Designing a nanobody against a DUF600 domain-containing protein

How do you hold on to a surface where a helix runs beside an exposed β-strand? The strand's backbone offers hydrogen bonds, the nonpolar side chains nearby offer greasy surface, and acidic residues around them prefer to stay wet. That is the chemical problem posed by this site on a DUF600 domain-containing protein from Pseudomonadota. Every structure and binding outcome here is computed, not measured.

Here is the target, possibly one domain of the full protein: MTPEIEALYPEIGQELLNALPSDFRQAWATAELLDDVSGTEVFYQTQQNEYFHIYDGLDDLDDLIFNLREQFKSLKQDVWSTITVWLNEEGRFSIDFGYEDVSDLGTAGARRKDWIKKNIGEHAKINYE

And here is the starting nanobody, our binder: QVQLQESGGGLVQAGGSLRLSCAASGNIFNIISMGWYRQAPGKERELVASIFSNGYGYYADSVKGRFTISRDNAKNTVYLQMNSLKPEDTAVYYCAAGELERDGNTVTLGEDPPYWGQGTQVTVSS

Structure prediction before any mutation:
Amino acid sequence: MTPEIEALYPEIGQELLNALPSDFRQAWATAELLDDVSGTEVFYQTQQNEYFHIYDGLDDLDDLIFNLREQFKSLKQDVWSTITVWLNEEGRFSIDFGYEDVSDLGTAGARRKDWIKKNIGEHAKINYE
Amino acid sequence: QVQLQESGGGLVQAGGSLRLSCAASGNIFNIISMGWYRQAPGKERELVASIFSNGYGYYADSVKGRFTISRDNAKNTVYLQMNSLKPEDTAVYYCAAGELERDGNTVTLGEDPPYWGQGTQVTVSS
């Protein structure tokens, strides 16, 4: 990893934290990227086990994720199409990269459902904004 | 190889304060977080506070509002200011440093930091 890429990981974490309420327990940011940046979405869980969704006001996070992908492209590495950022109240975090085909907008809803099932859980009741 | 050196432990009365320091040296380019763990006799080691290189900090519930973690990136040194100390804070405090690990398509800050100091004793008397 280059210093430029390594510096982006904690910046992405910080911008995700900036979107969250003080009582969050854990959170996810997810995005699908092709040539154009598709919008970044955030989900978080509260200490009361309620789940919420954020999709507005994420421009800075979206810019960081786009820049991260541009850094991977400059290294001639395989370029990921999906990203999931997870962090919790302890400041632990992970970033998972995916390579699935995201070009079919007609299946975007199904991909989002599958993402929620895999990462959050099929039974989570999410309060959408 | 990374070496961590703690300082600042000791004996203090309840309600008092101590400041711990942890200096990192060696090949530190992959170190993105540093933090403090503690282990009291007969108990499991627990995370007390951690800080990323960008200044994001975490605190265990038991120390929130009393402890402050800070970082001097120029010195590669992390500080733990411990105020309003209680006998329950008595423990060996360990400095630890984590780095991002890549495993296939995943980058994580692992739960088991690869680098540890030797520990410094903090004893809070009533």

We number residues sequentially along each chain, without an antibody numbering scheme. At the outset, the binder's CDR3 loop pairs with the target backbone at Phe93, Ile95 and Phe97, while CDR2 reaches from the target's helix to its Glu89 and Glu90. Each variant is built on the best design so far, the parent sequence, and compared with it.

1. We begin with N30S and N54F together. The binder's Asn30, in CDR1, grazes the target's Glu6, while Asn54, in CDR2, rests on the target's Pro10 and hydrogen-bonds to its backbone. Now, when it comes to this pair, predicted binding gets much better. Ser30 still only grazes Glu6, but Phe54 spreads along the target helix over Pro10, Gly13, Gln14 and Leu17. The binder's Tyr56 gains the target's Phe24 and Glu89, including a hydrogen bond to the Glu89 backbone, while Thr106 and Leu109 in CDR3 lose some packing. A flat ring plausibly suits the space over a glycine, though this variant cannot divide the credit. Both substitutions enter the parent sequence.

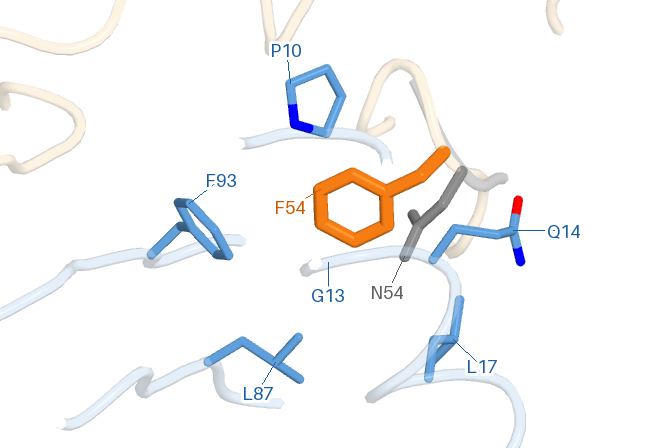
N54F beside target Pro10, Gly13, Gln14, Leu17, Leu87 and Phe93, with the old binder laid onto the new pose, the old side chain gray, the new one orange and target residues blue. These views use one predicted model apiece and draw its polar contacts as dashes; the description keeps to bonds found in a majority of the models.

2. Next is T106L, in CDR3, where the binder's threonine hydrogen-bonds to the target's Asp96. Introduce T106L and what you get is essentially no shift in predicted binding. Leucine leans against Asp96 without the hydrogen bond, and small contacts come and go elsewhere. Perhaps water competes well for that bond, making it cheap to lose. We keep Thr106.

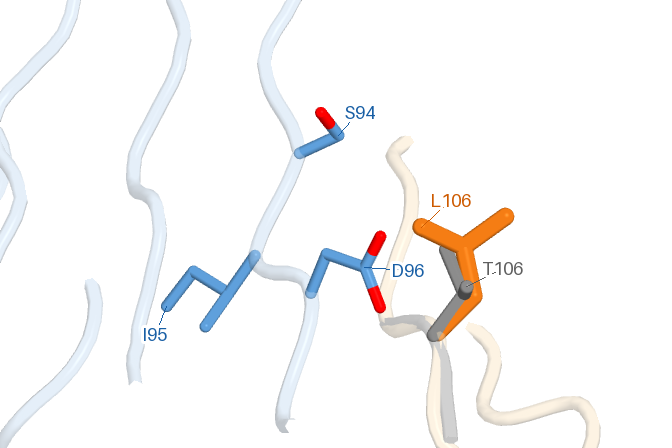
T106L beside target Ser94, Ile95 and Asp96.

3. G55I adds a side chain in CDR2, where the binder's glycine has no lasting contact with the target. Incorporating G55I is predicted to leave affinity about the same. Ile55 reaches the target's Gln14, and the binder's Leu47, Ser50 and Phe52 pick up contacts, but its Phe54 lets go of the target's Pro10, Gly13 and Gln14. The gains and losses may simply cancel. Gly55 stays.

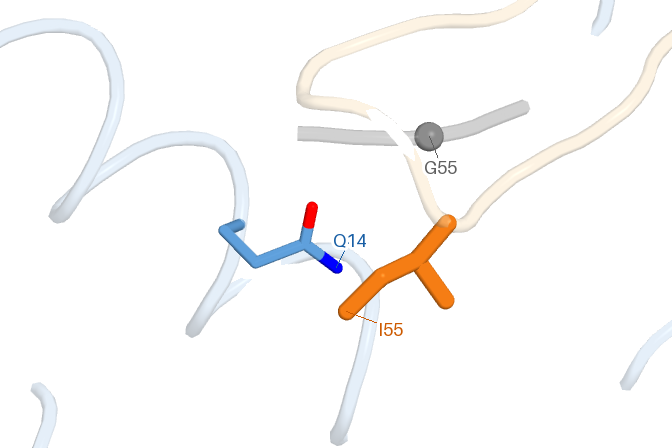
G55I beside target Gln14.

4. We turn to L100S. The binder's Leu100, in CDR3, sits against the target's Tyr9 and Phe93, linking helix and strand. Carrying L100S, the binder is expected to attach far less firmly. No reliable bound arrangement emerges, so we have no new contacts to read. Presumably serine is too small and polar to cover those aromatic rings. We keep Leu100.

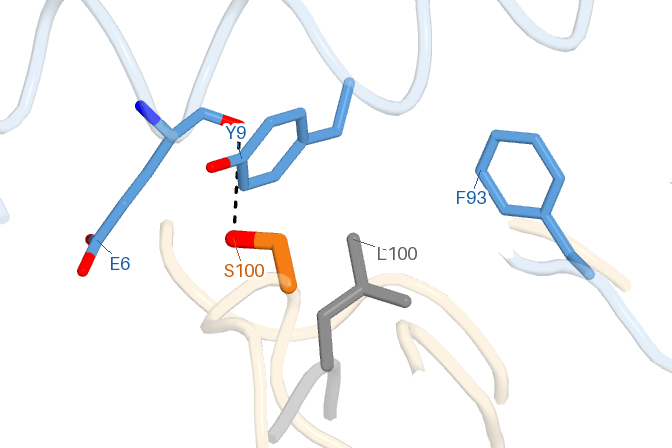
L100S with target Glu6, Tyr9 and Phe93.

5. This variant combines F54L and R102Y. The binder's Phe54 covers the target helix from Pro10 to Leu17, and Arg102, in CDR3, touches the target's Met1. When it comes to these substitutions, predicted binding gets worse. Tyr102 still meets Met1, but Leu54 merely brushes the target's Gln14, and the binder's Tyr56 loses its packing against Glu89. New contacts from the binder's Ser50 and Phe52 apparently do not compensate. Lost helix coverage is the likelier cause, although the substitutions are not separated here. Neither is kept.

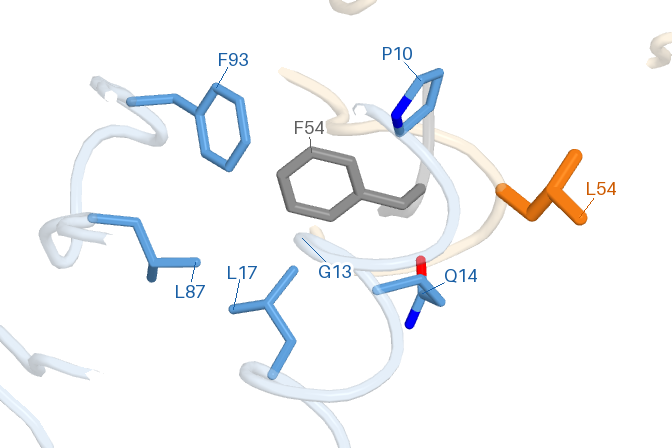
F54L with target Pro10, Gly13, Gln14, Leu17, Leu87 and Phe93.

6. With L100P we return to the binder leucine that touches the target's Tyr9 and Phe93. Introduce proline and what you get is a steep decline in predicted binding. The model offers no trustworthy placement for the binder. Proline is nonpolar, but it is short and constrains the backbone, so it may both fall short of the rings and distort CDR3. Leu100 remains.

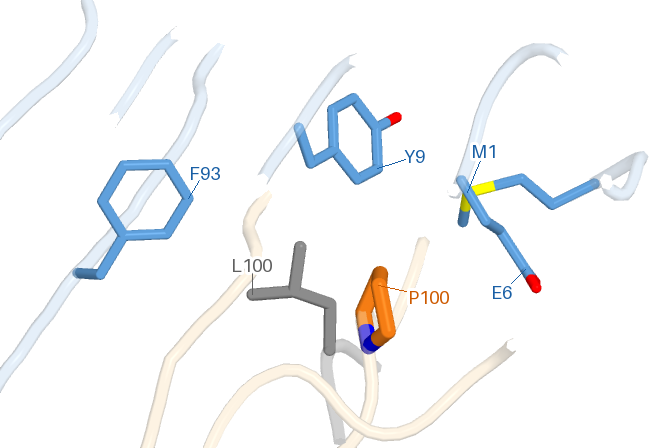
L100P with target Met1, Glu6, Tyr9 and Phe93.

7. Y58F removes a hydroxyl from the CDR2 tyrosine that lies against the target's Glu89 and Glu90. Incorporating Y58F is predicted to boost affinity. Phe58 retains Glu90 and gives up Glu89, and the binder's Glu111 leaves the target's Arg92. Those losses do not explain the gain. One possibility is that the hydroxyl was partly shielded from water without a hydrogen bond in return. Y58F joins the parent sequence.

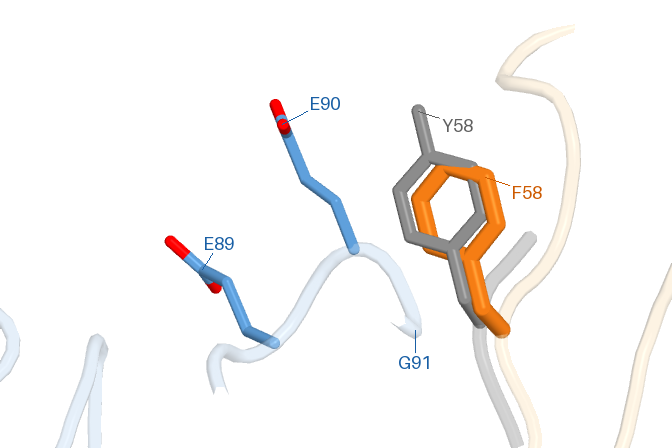
Y58F beside target Glu89, Glu90 and Gly91.

8. Now we pair F54L with G110W. In this parent sequence, the binder's Phe54 reaches the target's Leu87 and Phe93 as well as the helix, and Gly110, in CDR3, just skims the target's Arg92. Carrying both substitutions, the binder is expected to attach much less firmly. Leu54 touches only the target's Glu11 and Gln14, and Trp110 finds no steady partner. Despite some gains elsewhere, the binder's Phe52 loses the target's Gly91, Arg92 and Phe93. CDR2 seems to be unseated, and either substitution could contribute. We keep neither.

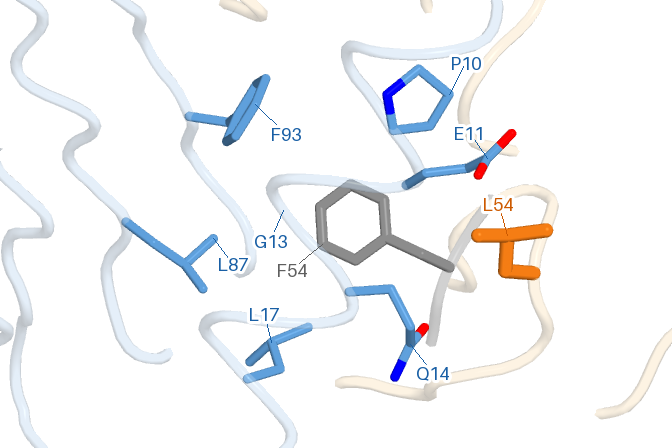
F54L with target Pro10, Glu11, Gly13, Gln14, Leu17, Leu87 and Phe93.

9. F52L changes the CDR2 ring that lies along the target's Gly91, Arg92 and Phe93. Now, when it comes to F52L, predicted binding gets better. Leu52 touches only Gly91, which the binder's Tyr56 now reaches too. A smaller nonpolar side chain may let the neighboring rings settle more comfortably. Notice that a residue can touch less of the target while the design improves. F52L is carried forward.

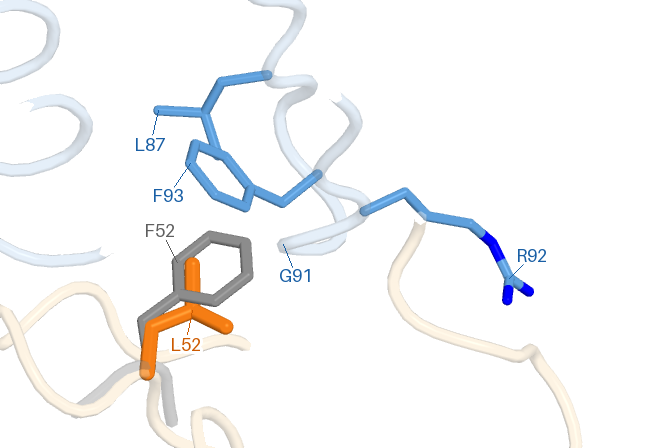
F52L with target Leu87, Gly91, Arg92 and Phe93.

10. L52N puts an amide in place of that binder leucine, which rests on the target's Gly91. Introduce L52N and what you get is a large decline in predicted binding. Asn52 makes no stable target contact. The binder's Ile32, in CDR1, loses the target's Pro10 and Phe93, and its Phe54 also loses Phe93. Asparagine is close to leucine in size, so polarity is the likely trouble: position 52 seems to support a nonpolar cluster. Leu52 stays.

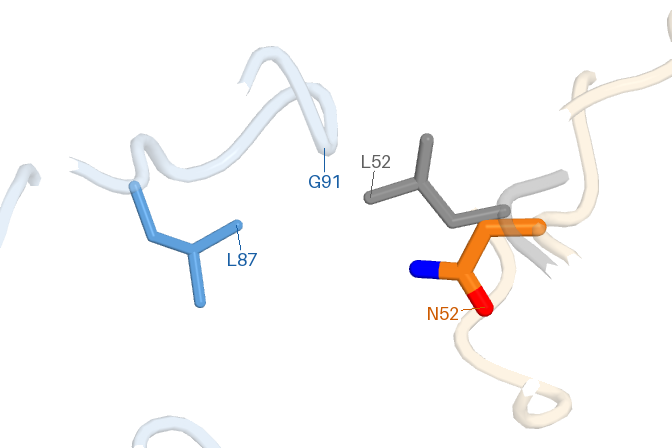
L52N with target Leu87 and Gly91.

11. Over in CDR1 we try F29L, where the binder's phenylalanine has only a glancing contact with the target's Glu6. Incorporating F29L is not expected to alter affinity appreciably. Leu29 settles against the target's Pro3, a contact that is probably too peripheral to matter. The parent sequence keeps Phe29.

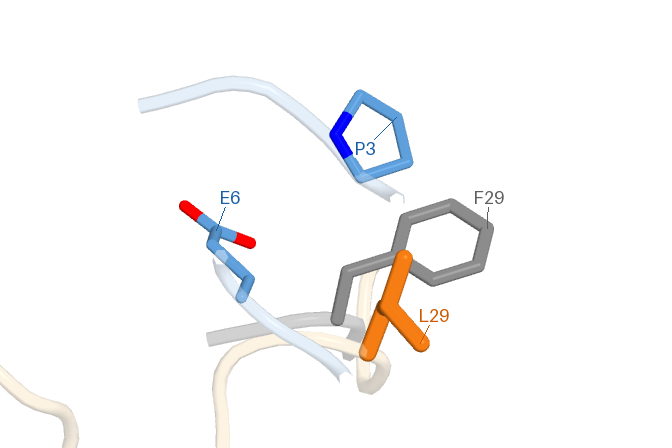
F29L with target Pro3 and Glu6.

12. L100I exchanges the binder leucine on the target's Tyr9 and Phe93 for its isomer. Carrying L100I, the binder is predicted to attach far less firmly. Ile100 holds Tyr9 but misses Phe93, and the binder's Phe54 loses Phe93 as well. Isoleucine branches closer to the backbone, which probably spoils the fit. Taken with serine and proline, this suggests that the position needs leucine's shape as well as its hydrophobicity. We keep Leu100.

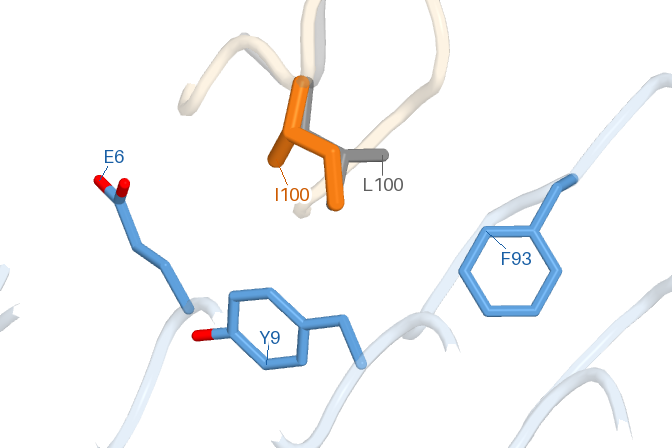
L100I with target Glu6, Tyr9 and Phe93.

13. F29N places a polar side chain where the binder's Phe29 grazes the target's Glu6. When it comes to F29N, predicted binding stays about where it was. Asn29 has no persistent target contact. With a ring, a leucine and an amide all faring alike, this position appears to contribute little. Phe29 remains.

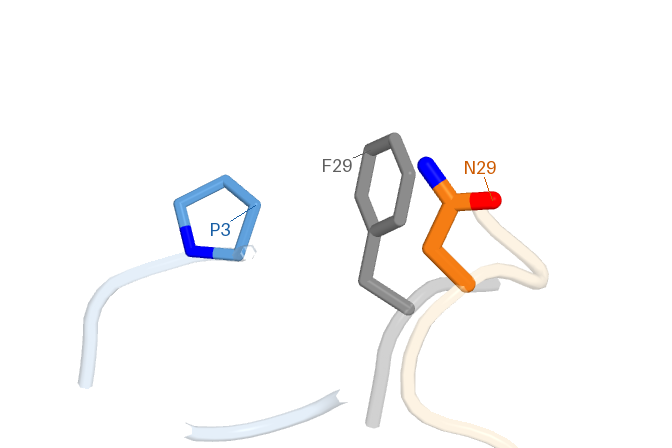
F29N with target Pro3.

14. Here F54L comes with Y56D. The binder's Phe54 spans the target helix, Leu87 and Phe93, while Tyr56 touches the target's Leu17, Phe24, Glu89 and Gly91 and hydrogen-bonds to the Glu89 backbone. Introduce both and what you get is a sharp decline in predicted binding. The binder shifts position: Leu54 only skims the target's Gln14, and Asp56 makes a backbone-mediated hydrogen bond with that residue. The binder's Leu52 moves from Gly91 to the target's Gly13, and Phe58 reaches the target's Leu17 and Leu87. Losing both rings plausibly undoes the fit, and aspartate may be unwelcome near the target's glutamates, but we cannot apportion the loss. Neither substitution is kept.

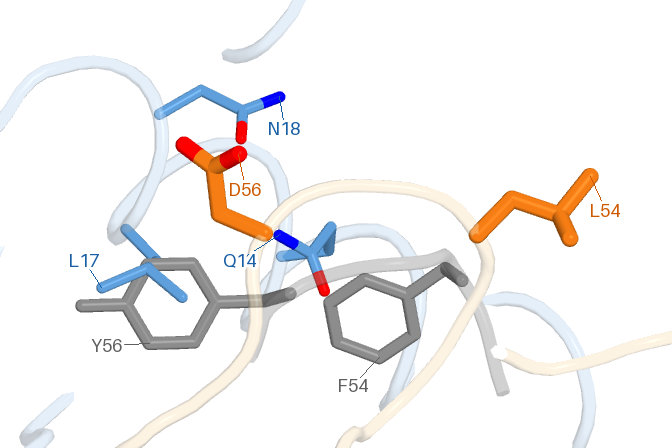
Y56D and F54L with target Gln14, Leu17 and Asn18, the old binder laid onto the new pose.

15. Now take F54L alone, replacing the binder ring that bridges the target helix to Leu87 and Phe93. Incorporating F54L is predicted to reduce affinity greatly. Leu54 scarcely reaches the target's Gln14. The binder's Leu52 loses the target's Gly91, and Tyr56 loses Phe24 and its hydrogen bond to Glu89, although the binder's Phe58 and Leu109 gain contacts. So in this parent sequence F54L is sufficient for a large loss, probably because the broad ring anchors the rest of CDR2. Phe54 stays.

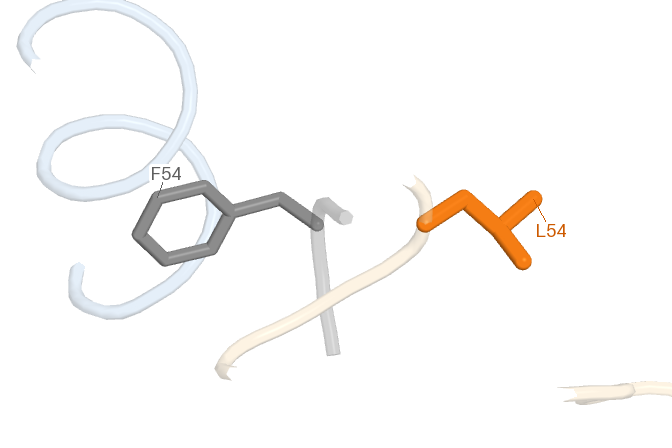
F54L with the old binder laid onto the new pose and no target residue near enough to be drawn.

16. S30G removes the CDR1 side chain at a position that lightly touches the target's Glu6. Carrying S30G, the binder is expected to attach with about equal firmness. Gly30 has the same faint contact, suggesting that the serine side chain adds little. We keep Ser30.

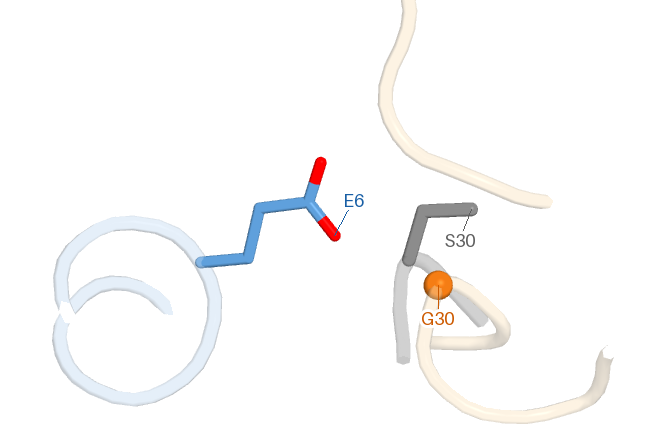
S30G with target Glu6.

The best design overall is variant 9, which carries N30S, F52L, N54F and Y58F. It has a confidently modelled interface and is predicted to bind far better than the starting nanobody.

Here is its sequence: QVQLQESGGGLVQAGGSLRLSCAASGNIFSIISMGWYRQAPGKERELVASILSFGYGFYADSVKGRFTISRDNAKNTVYLQMNSLKPEDTAVYYCAAGELERDGNTVTLGEDPPYWGQGTQVTVSS

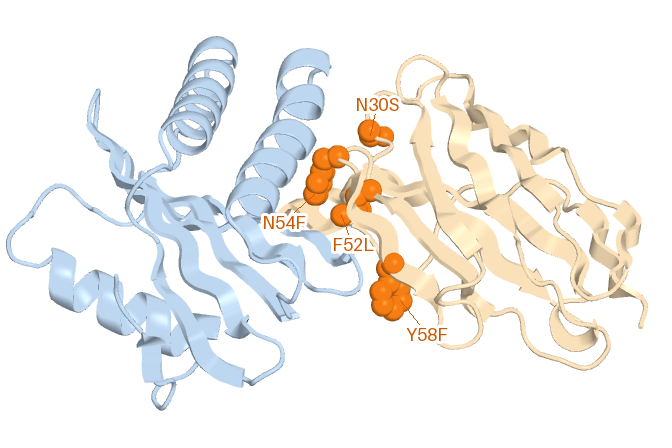
The whole final complex, with the target pale blue, the binder pale orange and side chains that differ from the start as orange spheres.

So what does this target want? The predictions favor nonpolar coverage of the surface between its helix and Phe93. On the binder, that means phenylalanine at 54 and leucine at 100, supported by Ile32. They favor leucine over phenylalanine at 52, and phenylalanine over tyrosine at 58. The favored model also keeps the binder's Tyr56 against the target's Leu17, Phe24 and Glu89, and pairs the backbones of binder Asn105, Val107 and Leu109 with target Phe97, Ile95 and Phe93, though none of these is tested on its own.

Binder positions 29, 30, 55 and 106 tolerate the substitutions tried, without predicted benefit. The choices the predictions warn against are leucine at 54, a polar residue such as asparagine at 52, and serine, proline or even isoleucine at 100.